# Fitting a minibinder to the helices of GrpE

This site on the bacterial protein GrpE poses a mixed chemical problem. Its helices expose oily side chains alongside charged ones, so a binder must cover hydrophobic surface while accommodating groups that like water.

The target sequence: MMNGSRWYMAGEERGTEKDESERVQSVPQVLLDSAPDHEDGVGGEALRTLGSRIRELQHEIERLNSAVHEEQMLRIREQATLQRDKSSFEARTKLALFLDLLAIVDSFDQLVKHGEGTQDDSSLLVGSQAVLGQLNQFLARNGVHRLEGLEGNPYDSATCEIARVVTDSGAPANTVVRVLRDGYKLGEMLLRPAMVDVASGPQATVESSDAGED

The starting minibinder, 69 residues long: IRREEFERSKAIAIYLFHVVALFVGFTPDQLEEAERLVEEIKNVDDENDFDPIRRGLRFLRDVIREHKQ

Predicted starting complex, target first:
């Protein structure tokens, strides 16, 4: 708060009736020696010093205010530049993704047209494998991954959906026994959960029949 | 074998619908049409009838082009 406040406690409005006692309090002689303007002793010189200091502080406040304004304008320019660069990058990335998807759609359309006119099974097989490869490559370039390493590890509800709880598997509770369908994720976003069987998580520890033992 | 590859083509088409939904997105009206088209693809039995797949691909192309502006 730069309240450059006209600091004004320096009022000098003293009646001088009690001055004798105060004068006994020695005033540093240095102040008297440093005051060539002779404005009635120590009070006059102190007032000039305060006045000079106030003017210095006022000039410094003006200088600092100008510097703050310049920094604020620079920051605004920098933020605008960063926002434009971000928007431009995002637009280019999205366009490239859409063009890649359109290319896959067009390739698949060509396969379908070829399949309608040609009855060679090997041609259809080769074409469908090529389209699937293009799609898998597109997914990989954009960060989509198949969930792997699930069997033999603890079930993770964030990435898996339970198809069945398997008893008598020998595996620890909540262990993935087998993967029925693969899952996929985009970075950290789950696109499709894996469908899995898990070892009996309830472990029938809730099997009260055994809890009847003392 | 022809039957197997036709079913694979249906599966690839349906998978492509999901990819477009994720990366491009459907409006509510487009989602309704997409669901109908996917069901048509799933239900085709004639391994020589690619019309449902082709209608699906046309729809996906249109969605991507509209979103691309």
């Amino acid at each position: 708060m730069m309240n450059g406040s006209r600091w004004y406690m320096a009022g000098e409005e003293r009646g001088t009736e009690k001055d004798e006692s105060e004068r006994v309090q020695s005033v540093p002689q240095v102040l008297l020696d440093s005051a060539p303007d002779h404005e009635d002793g120590v009070g006059g010189e102190a007032l000039r010093t305060l006045g000079s200091r106030i003017r210095e502080l006022q000039h410094e406040i003006e200088r600092l205010n100008s510097a703050v304004h310049e920094e604020q304008m620079l920051r605004i320019r920098e933020q605008a530049t960063l926002q434009r660069d971000k928007s431009s990058f995002e637009a280019r990335t999205k366009l490239a993704l859409f063009l890649d998807l359109l290319a896959i759609v067009d390739s698949f359309d060509q396969l379908v047209k070829h399949g309608e006119g040609t009855q060679d099974d090997s041609s259809l097989l080769v074409g469908s494998q090529a389209v699937l490869g293009q799609l898998n490559q597109f997914l990989a370039r954009n960060g989509v991954h198949r969930l792997e390493g699930l069997e033999g590890n603890p079930y993770d509800s964030a990435t898996c959906e339970i198809a069945r709880v398997v008893t008598d598997s020998g595996a620890p509770a909540n262990t993935v026994v087998r993967v029925l369908r693969d899952g996929y994720k985009l970075g950290e976003m789950l696109l499709r959960p894996a469908m899995v069987d898990v070892a009996s998580g309830p472990q029938a520890t809730v099997e009260s029949s055994d809890a009847g033992e003392d | 074998i022809r039957r197997e590859e036709f079913e694979r083509s249906k599966a690839i088409a349906i998978y492509l619908f999901h990819v477009v939904a994720l990366f491009v997105g459907f409006t509510p009206d487009q989602l309704e049409e997409a669901e109908r088209l996917v069901e048509e693809i799933k239900n085709v039995d004639d391994e020589n009838d690619f019309d449902p797949i082709r209608r699906g691909l046309r729809f996906l192309r249109d969605v991507i082009r509209e979103h691309k502006q």

All structures and binding effects here are computed, and none is measured. Each trial mutates the best design so far and is compared with it.

## The acidic patch and the binder's first helix

What happens with serine in place of Arg54? Prediction: the mutation is strongly disfavored by the calculation. Arg54, on the binder's third helix, forms salt bridges with target Asp109 and Glu116. Serine is short and uncharged, and losing those bridges may be why the variant cannot be placed reliably on GrpE.

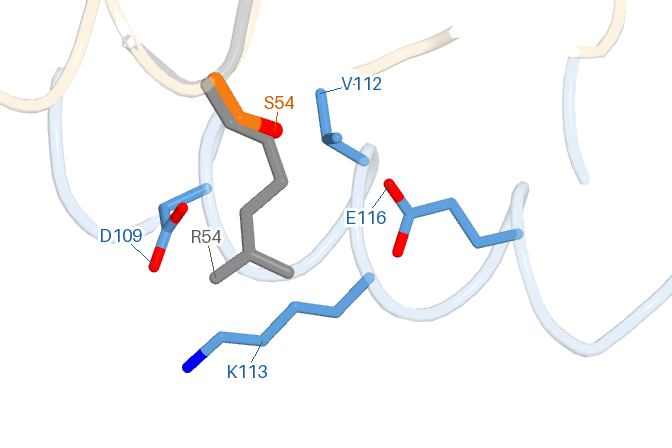
Serine in place of Arg54, overlaid on the earlier pose near target Asp109 and Glu116, with the old side chain gray, the new orange and target residues blue. Throughout, dashed lines are the polar contacts of just the one model drawn; the text goes by what most predictions agree on, which may be fewer bonds.

How does tryptophan in place of Ile1 fare? Prediction: computed binding is essentially unchanged. Isoleucine at the binder's tip touches target Asp121. Tryptophan adds a hydrogen bond there and reaches target Leu125, but a chain end may be too mobile to profit.

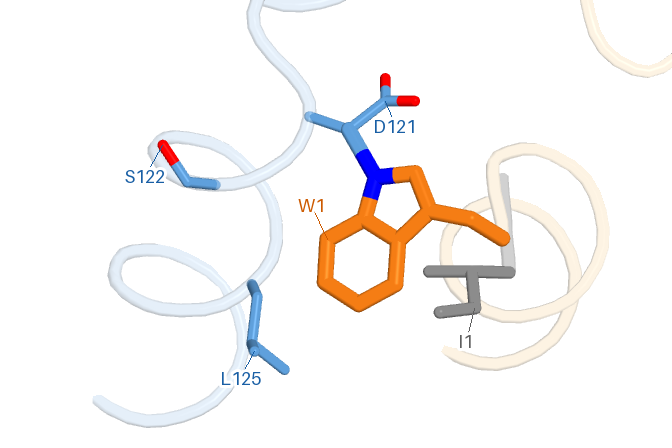
Tryptophan in place of Ile1, beside target Asp121 and Leu125.

What about isoleucine in place of Arg61? Prediction: it is computed to be highly unfavorable. This third-helix arginine pairs with target Asp106 and Asp109, whereas the variant finds no dependable position. A branched hydrocarbon probably suits those carboxylates poorly.

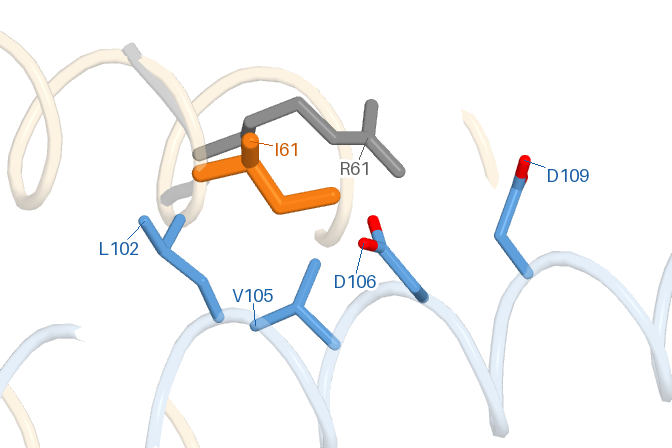
Isoleucine in place of Arg61, overlaid on the earlier pose near target Asp106 and Asp109.

What does tryptophan in place of Ala13 do? Prediction: it is predicted to diminish binding sharply. Alanine on the first helix lies against target Phe108, and with tryptophan the binder's placement becomes uncertain. There is probably no room for an indole ring.

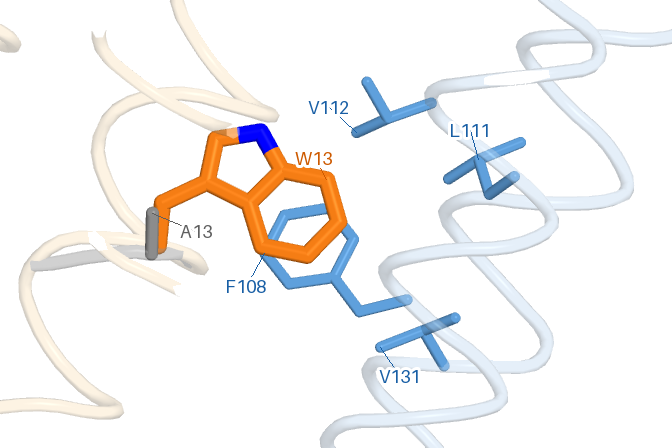
Tryptophan in place of Ala13, overlaid on the earlier pose near target Phe108 and Leu111.

And phenylalanine in place of Glu5? Prediction: it is predicted to boost binding greatly. Glutamate lies against target Leu124 and Leu125 and hydrogen-bonds to Ser128. The ring gives up that bond but settles among target Leu111, Gly115, Leu124 and Ser128, plausibly a better home for a hydrophobe than for a charge. Phe5 is carried forward.

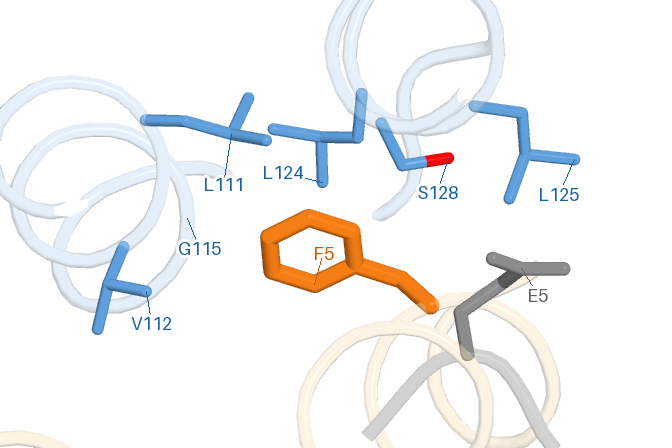
Phenylalanine in place of Glu5, among target Leu111, Gly115, Leu124 and Ser128.

## Along the helices and out to the strands

What comes of aspartate in place of His18, with methionine in place of Lys68? Prediction: the pair is favored by the calculation. Asp18 turns histidine's hydrogen bond with target Arg192 into a salt bridge and hydrogen-bonds to Tyr184, despite the nearby acid Asp182. Near the binder's end, Met68 keeps lysine's contact with target Phe98 and trades Leu95 for Leu99 and Leu102. Either mutation could be responsible, and both are carried forward.

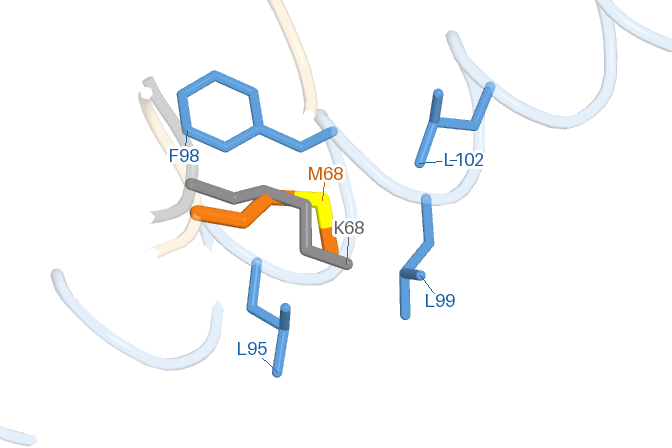
Methionine in place of Lys68, near target Leu95, Phe98, Leu99 and Leu102.

How about alanine in place of Val19 and glutamine in place of Arg61? Prediction: the calculation is indifferent. Ala19 leaves target Leu135, Phe138 and Leu139 and only grazes Val131. Gln61 loses both salt bridges and brushes target Ala103, Ile104 and Ser107. The contacts do not explain why this costs so little.

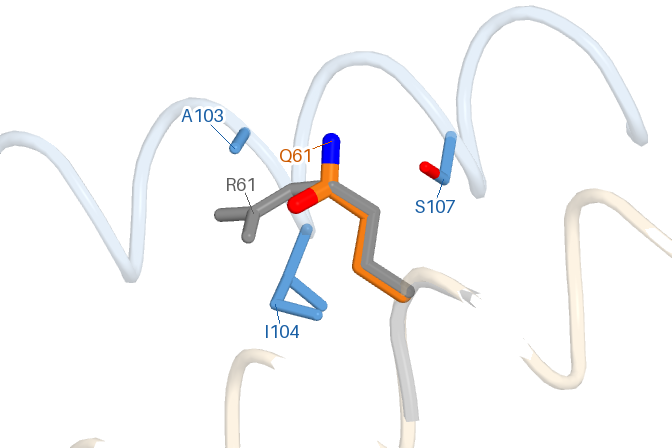
Glutamine in place of Arg61 near target Ala103, Ile104 and Ser107, with the old binder overlaid on the new pose.

What follows from tyrosine in place of Phe5 and valine in place of Met68? Prediction: the pair is computed to be neutral. Tyr5 still meets target Leu111 and Leu124, while Val68 keeps target Phe98 and exchanges Leu99 and Leu102 for Leu95. Both seem to preserve enough nonpolar contact.

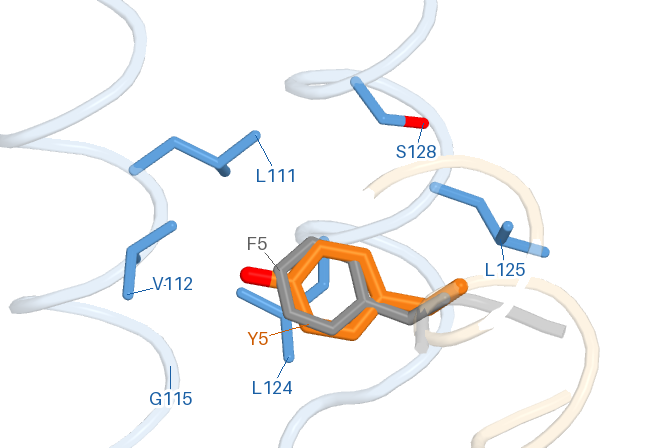
Tyrosine in place of Phe5, among target Leu111, Leu124 and Ser128.

Does leucine in place of Ile12 matter? Prediction: modelled binding stays about level. Both isomers touch target Phe108 and Ser128 from the first helix. Leucine also reaches target Val131 and Leu132, but perhaps buries a similar amount of surface.

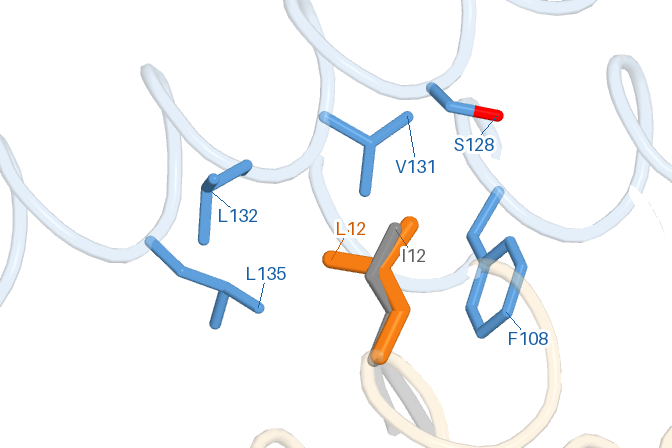
Leucine in place of Ile12, near target Phe108, Ser128, Val131 and Leu132.

What about histidine in place of Arg61? Prediction: the mutation is computed to be unfavorable. The binder sits differently, and the bridges to target Asp106 and Asp109 give way to hydrogen bonds with Ser107 and the Ala103 backbone. Lost charge alone seems an incomplete explanation, since the glutamine variant holds level; the rigid ring may also fit less easily.

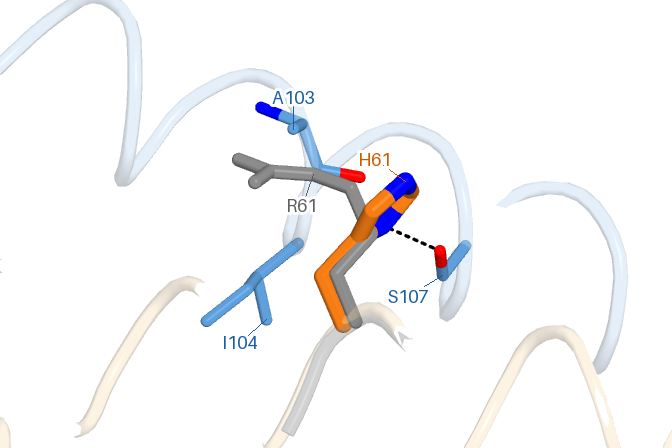
Histidine in place of Arg61 near target Ala103 and Ser107, with the old binder overlaid on the new pose.

How does the binder respond to tryptophan in place of both Phe5 and Val24? Prediction: the combination is heavily disfavored by the calculation. Trp5 leaves the pocket of target Leu111, Gly115 and Leu124, touching only Leu125. Trp24 meets target Leu101 and Phe138 instead of Phe98. Either bulky ring could be pushing the binder out of position.

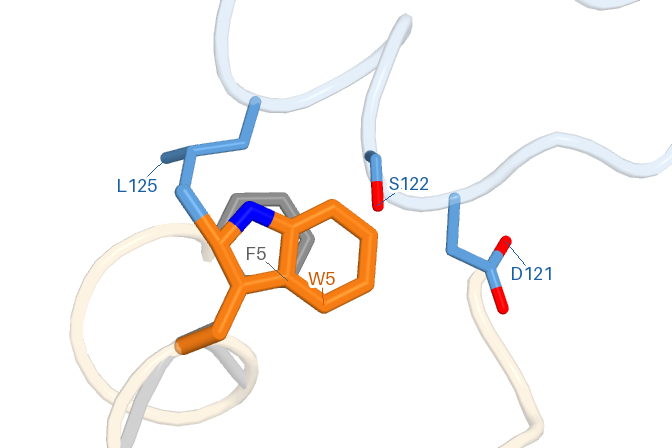
Tryptophan in place of Phe5 near target Asp121 and Leu125, with the old binder overlaid on the new pose.

And alanine in place of Val24? Prediction: computed binding hardly moves. Alanine retains valine's contact with target Phe98, and binder Val20 now meets target Leu101, so valine's extra carbons appear dispensable.

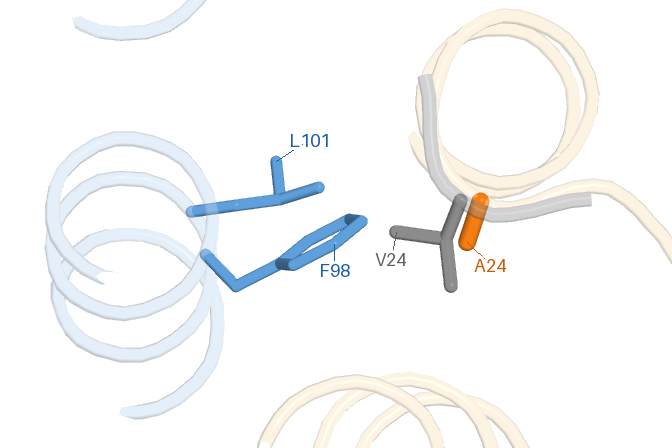
Alanine in place of Val24, beside target Phe98 and Leu101.

What happens with proline in place of Phe5 and glutamine in place of Arg61? Prediction: the pair is neither favored nor disfavored. Pro5 keeps target Leu124 and swaps Leu111 and Gly115 for Asp121 and Leu125. Gln61 stays against target Leu102 and Val105, with a hydrogen bond to Asp106 that may partly replace the salt bridges. Why losing the aromatic ring is tolerated remains unclear.

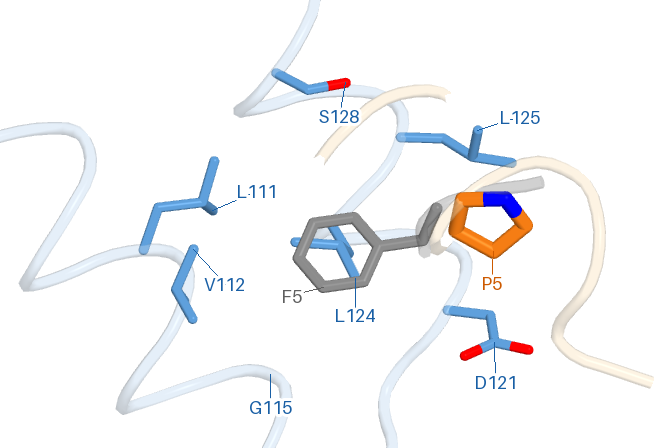
Proline in place of Phe5, near target Leu111, Asp121, Leu124 and Leu125.

## Around the target's Phe108 and Tyr184

What is the effect of glutamate in place of Tyr15 and tryptophan in place of Leu16? Prediction: together they are predicted to diminish binding greatly. Tyr15 spans target Leu132, Leu135, Leu139, Arg146 and Tyr184 and hydrogen-bonds to Asn136; glutamate manages only Leu135 and a salt bridge to Arg146. Trp16 adds target Leu101, Ile104 and Phe108 to leucine's partners, Val105 and Leu135. Lost tyrosine coverage, crowding by tryptophan or both could be the cause.

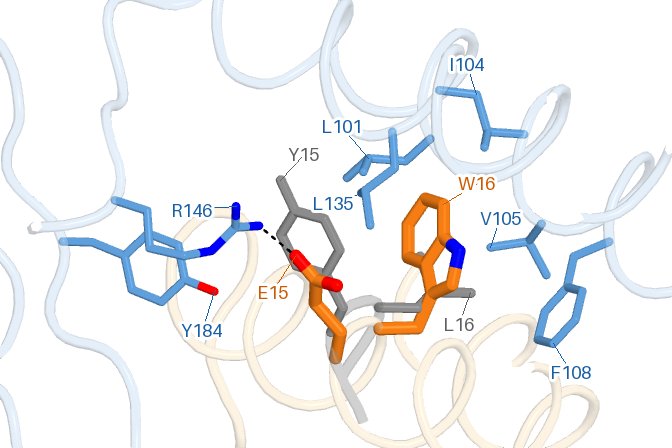
Glutamate in place of Tyr15 and tryptophan in place of Leu16, near target Val105, Phe108, Leu135 and Arg146.

How do tyrosine in place of Leu22 and tryptophan in place of Arg65 fare? Prediction: they are disfavored by the calculation. Tyr22 keeps target Leu191 but trades Tyr184 for Val144, and binder Asp18 loses its hydrogen bond to that same Tyr184. Trp65 only skims target Leu102, where arginine rests. Either loosening might contribute.

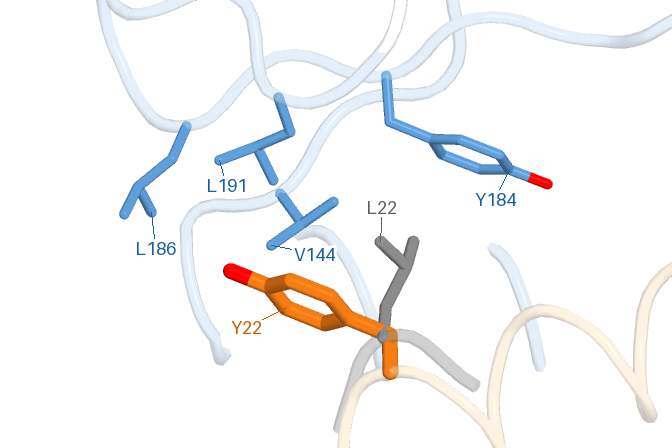
Tyrosine in place of Leu22, near target Val144, Tyr184 and Leu191.

What about leucine in place of both Ser9 and Tyr15? Prediction: the pair is computed to be unfavorable. Serine touches only target Phe108, and Leu9 adds target Leu111 and Val112. Leu15, however, retains only target Leu135 from tyrosine's broad footprint. That loss is a plausible cause, though the trial does not isolate it.

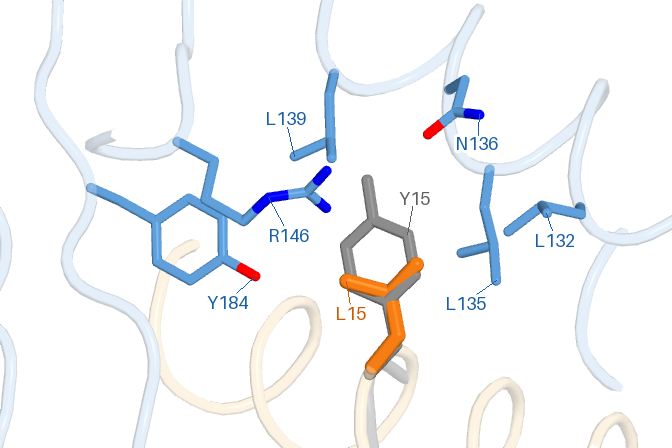
Leucine in place of Tyr15, near target Leu132, Leu135, Asn136 and Leu139.

What do histidine in place of Ile1 and phenylalanine in place of Leu22 bring? Prediction: expected binding is much the same. His1 keeps target Asp121 but drops Leu125, while Phe22 keeps target Tyr184 and exchanges Leu191 for Arg192. These may be roughly even trades at the edges of the site.

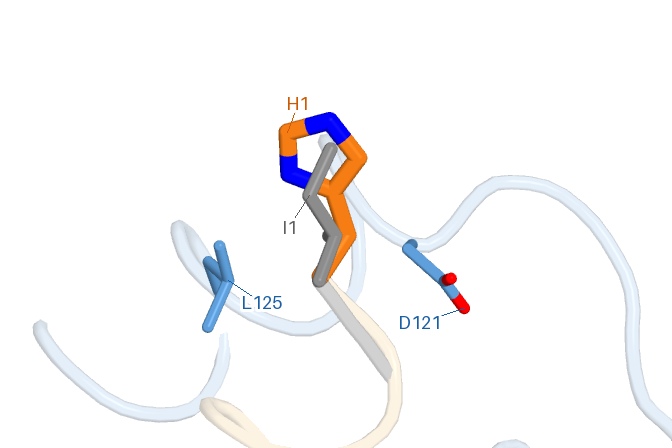
Histidine in place of Ile1, beside target Asp121 and Leu125.

What results from tyrosine in place of Ser9 and isoleucine in place of Asp18? Prediction: the pair is computed to be strongly unfavorable. Tyr9 reaches beyond target Phe108 to Leu111, Leu124 and Ser128, and binder Phe5 loses target Leu111, suggesting that the rings compete for one pocket. Ile18 forfeits the bonds to target Tyr184 and Arg192 and finds no lasting partner. Both mutations may contribute.

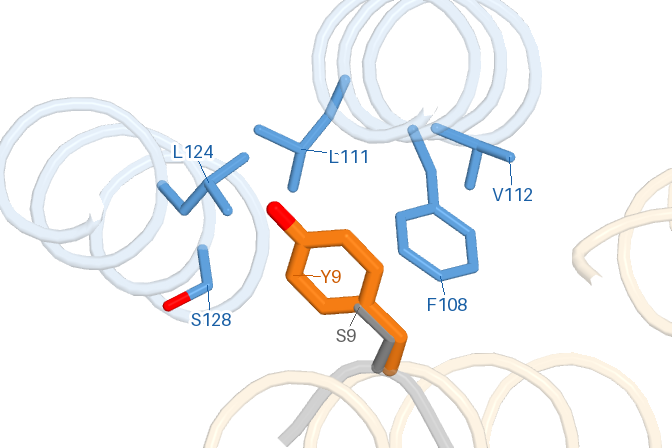
Tyrosine in place of Ser9, among target Phe108, Leu111, Leu124 and Ser128.

## The whole interface

The best design overall carries Phe5, Asp18 and Met68 and is predicted to bind far better than the start: IRREFFERSKAIAIYLFDVVALFVGFTPDQLEEAERLVEEIKNVDDENDFDPIRRGLRFLRDVIREHMQ

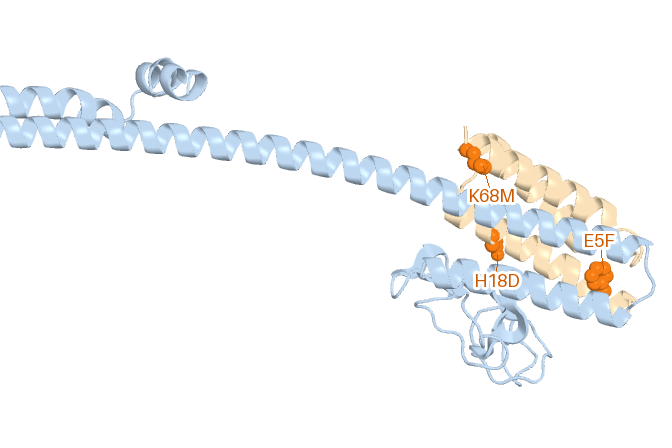
The final complex, with the target pale blue, the binder pale orange and side chains that differ from the start as orange spheres.

On the binder's first helix, the predictions favor phenylalanine over glutamate at position 5, facing target Leu111 and Leu124, although tyrosine and proline are tolerated in paired mutations. They favor keeping position 13 small against target Phe108. Evidence from pairs also supports a small residue at 9, tyrosine at 15, leucine at 16 and aspartate at 18, opposite target Arg192.

On the third helix, they favor arginine at 54 and arginine or glutamine at 61, facing the target's acidic patch, and probably a hydrophobe at 68 beside target Phe98. Binder positions 1 and 12 look more forgiving.

The calculations argue against serine at 54, isoleucine or histidine at 61 and tryptophan at 13. They also suggest caution with larger rings at 5, 9, 16 and 24, where reaching more of GrpE need not mean fitting it better.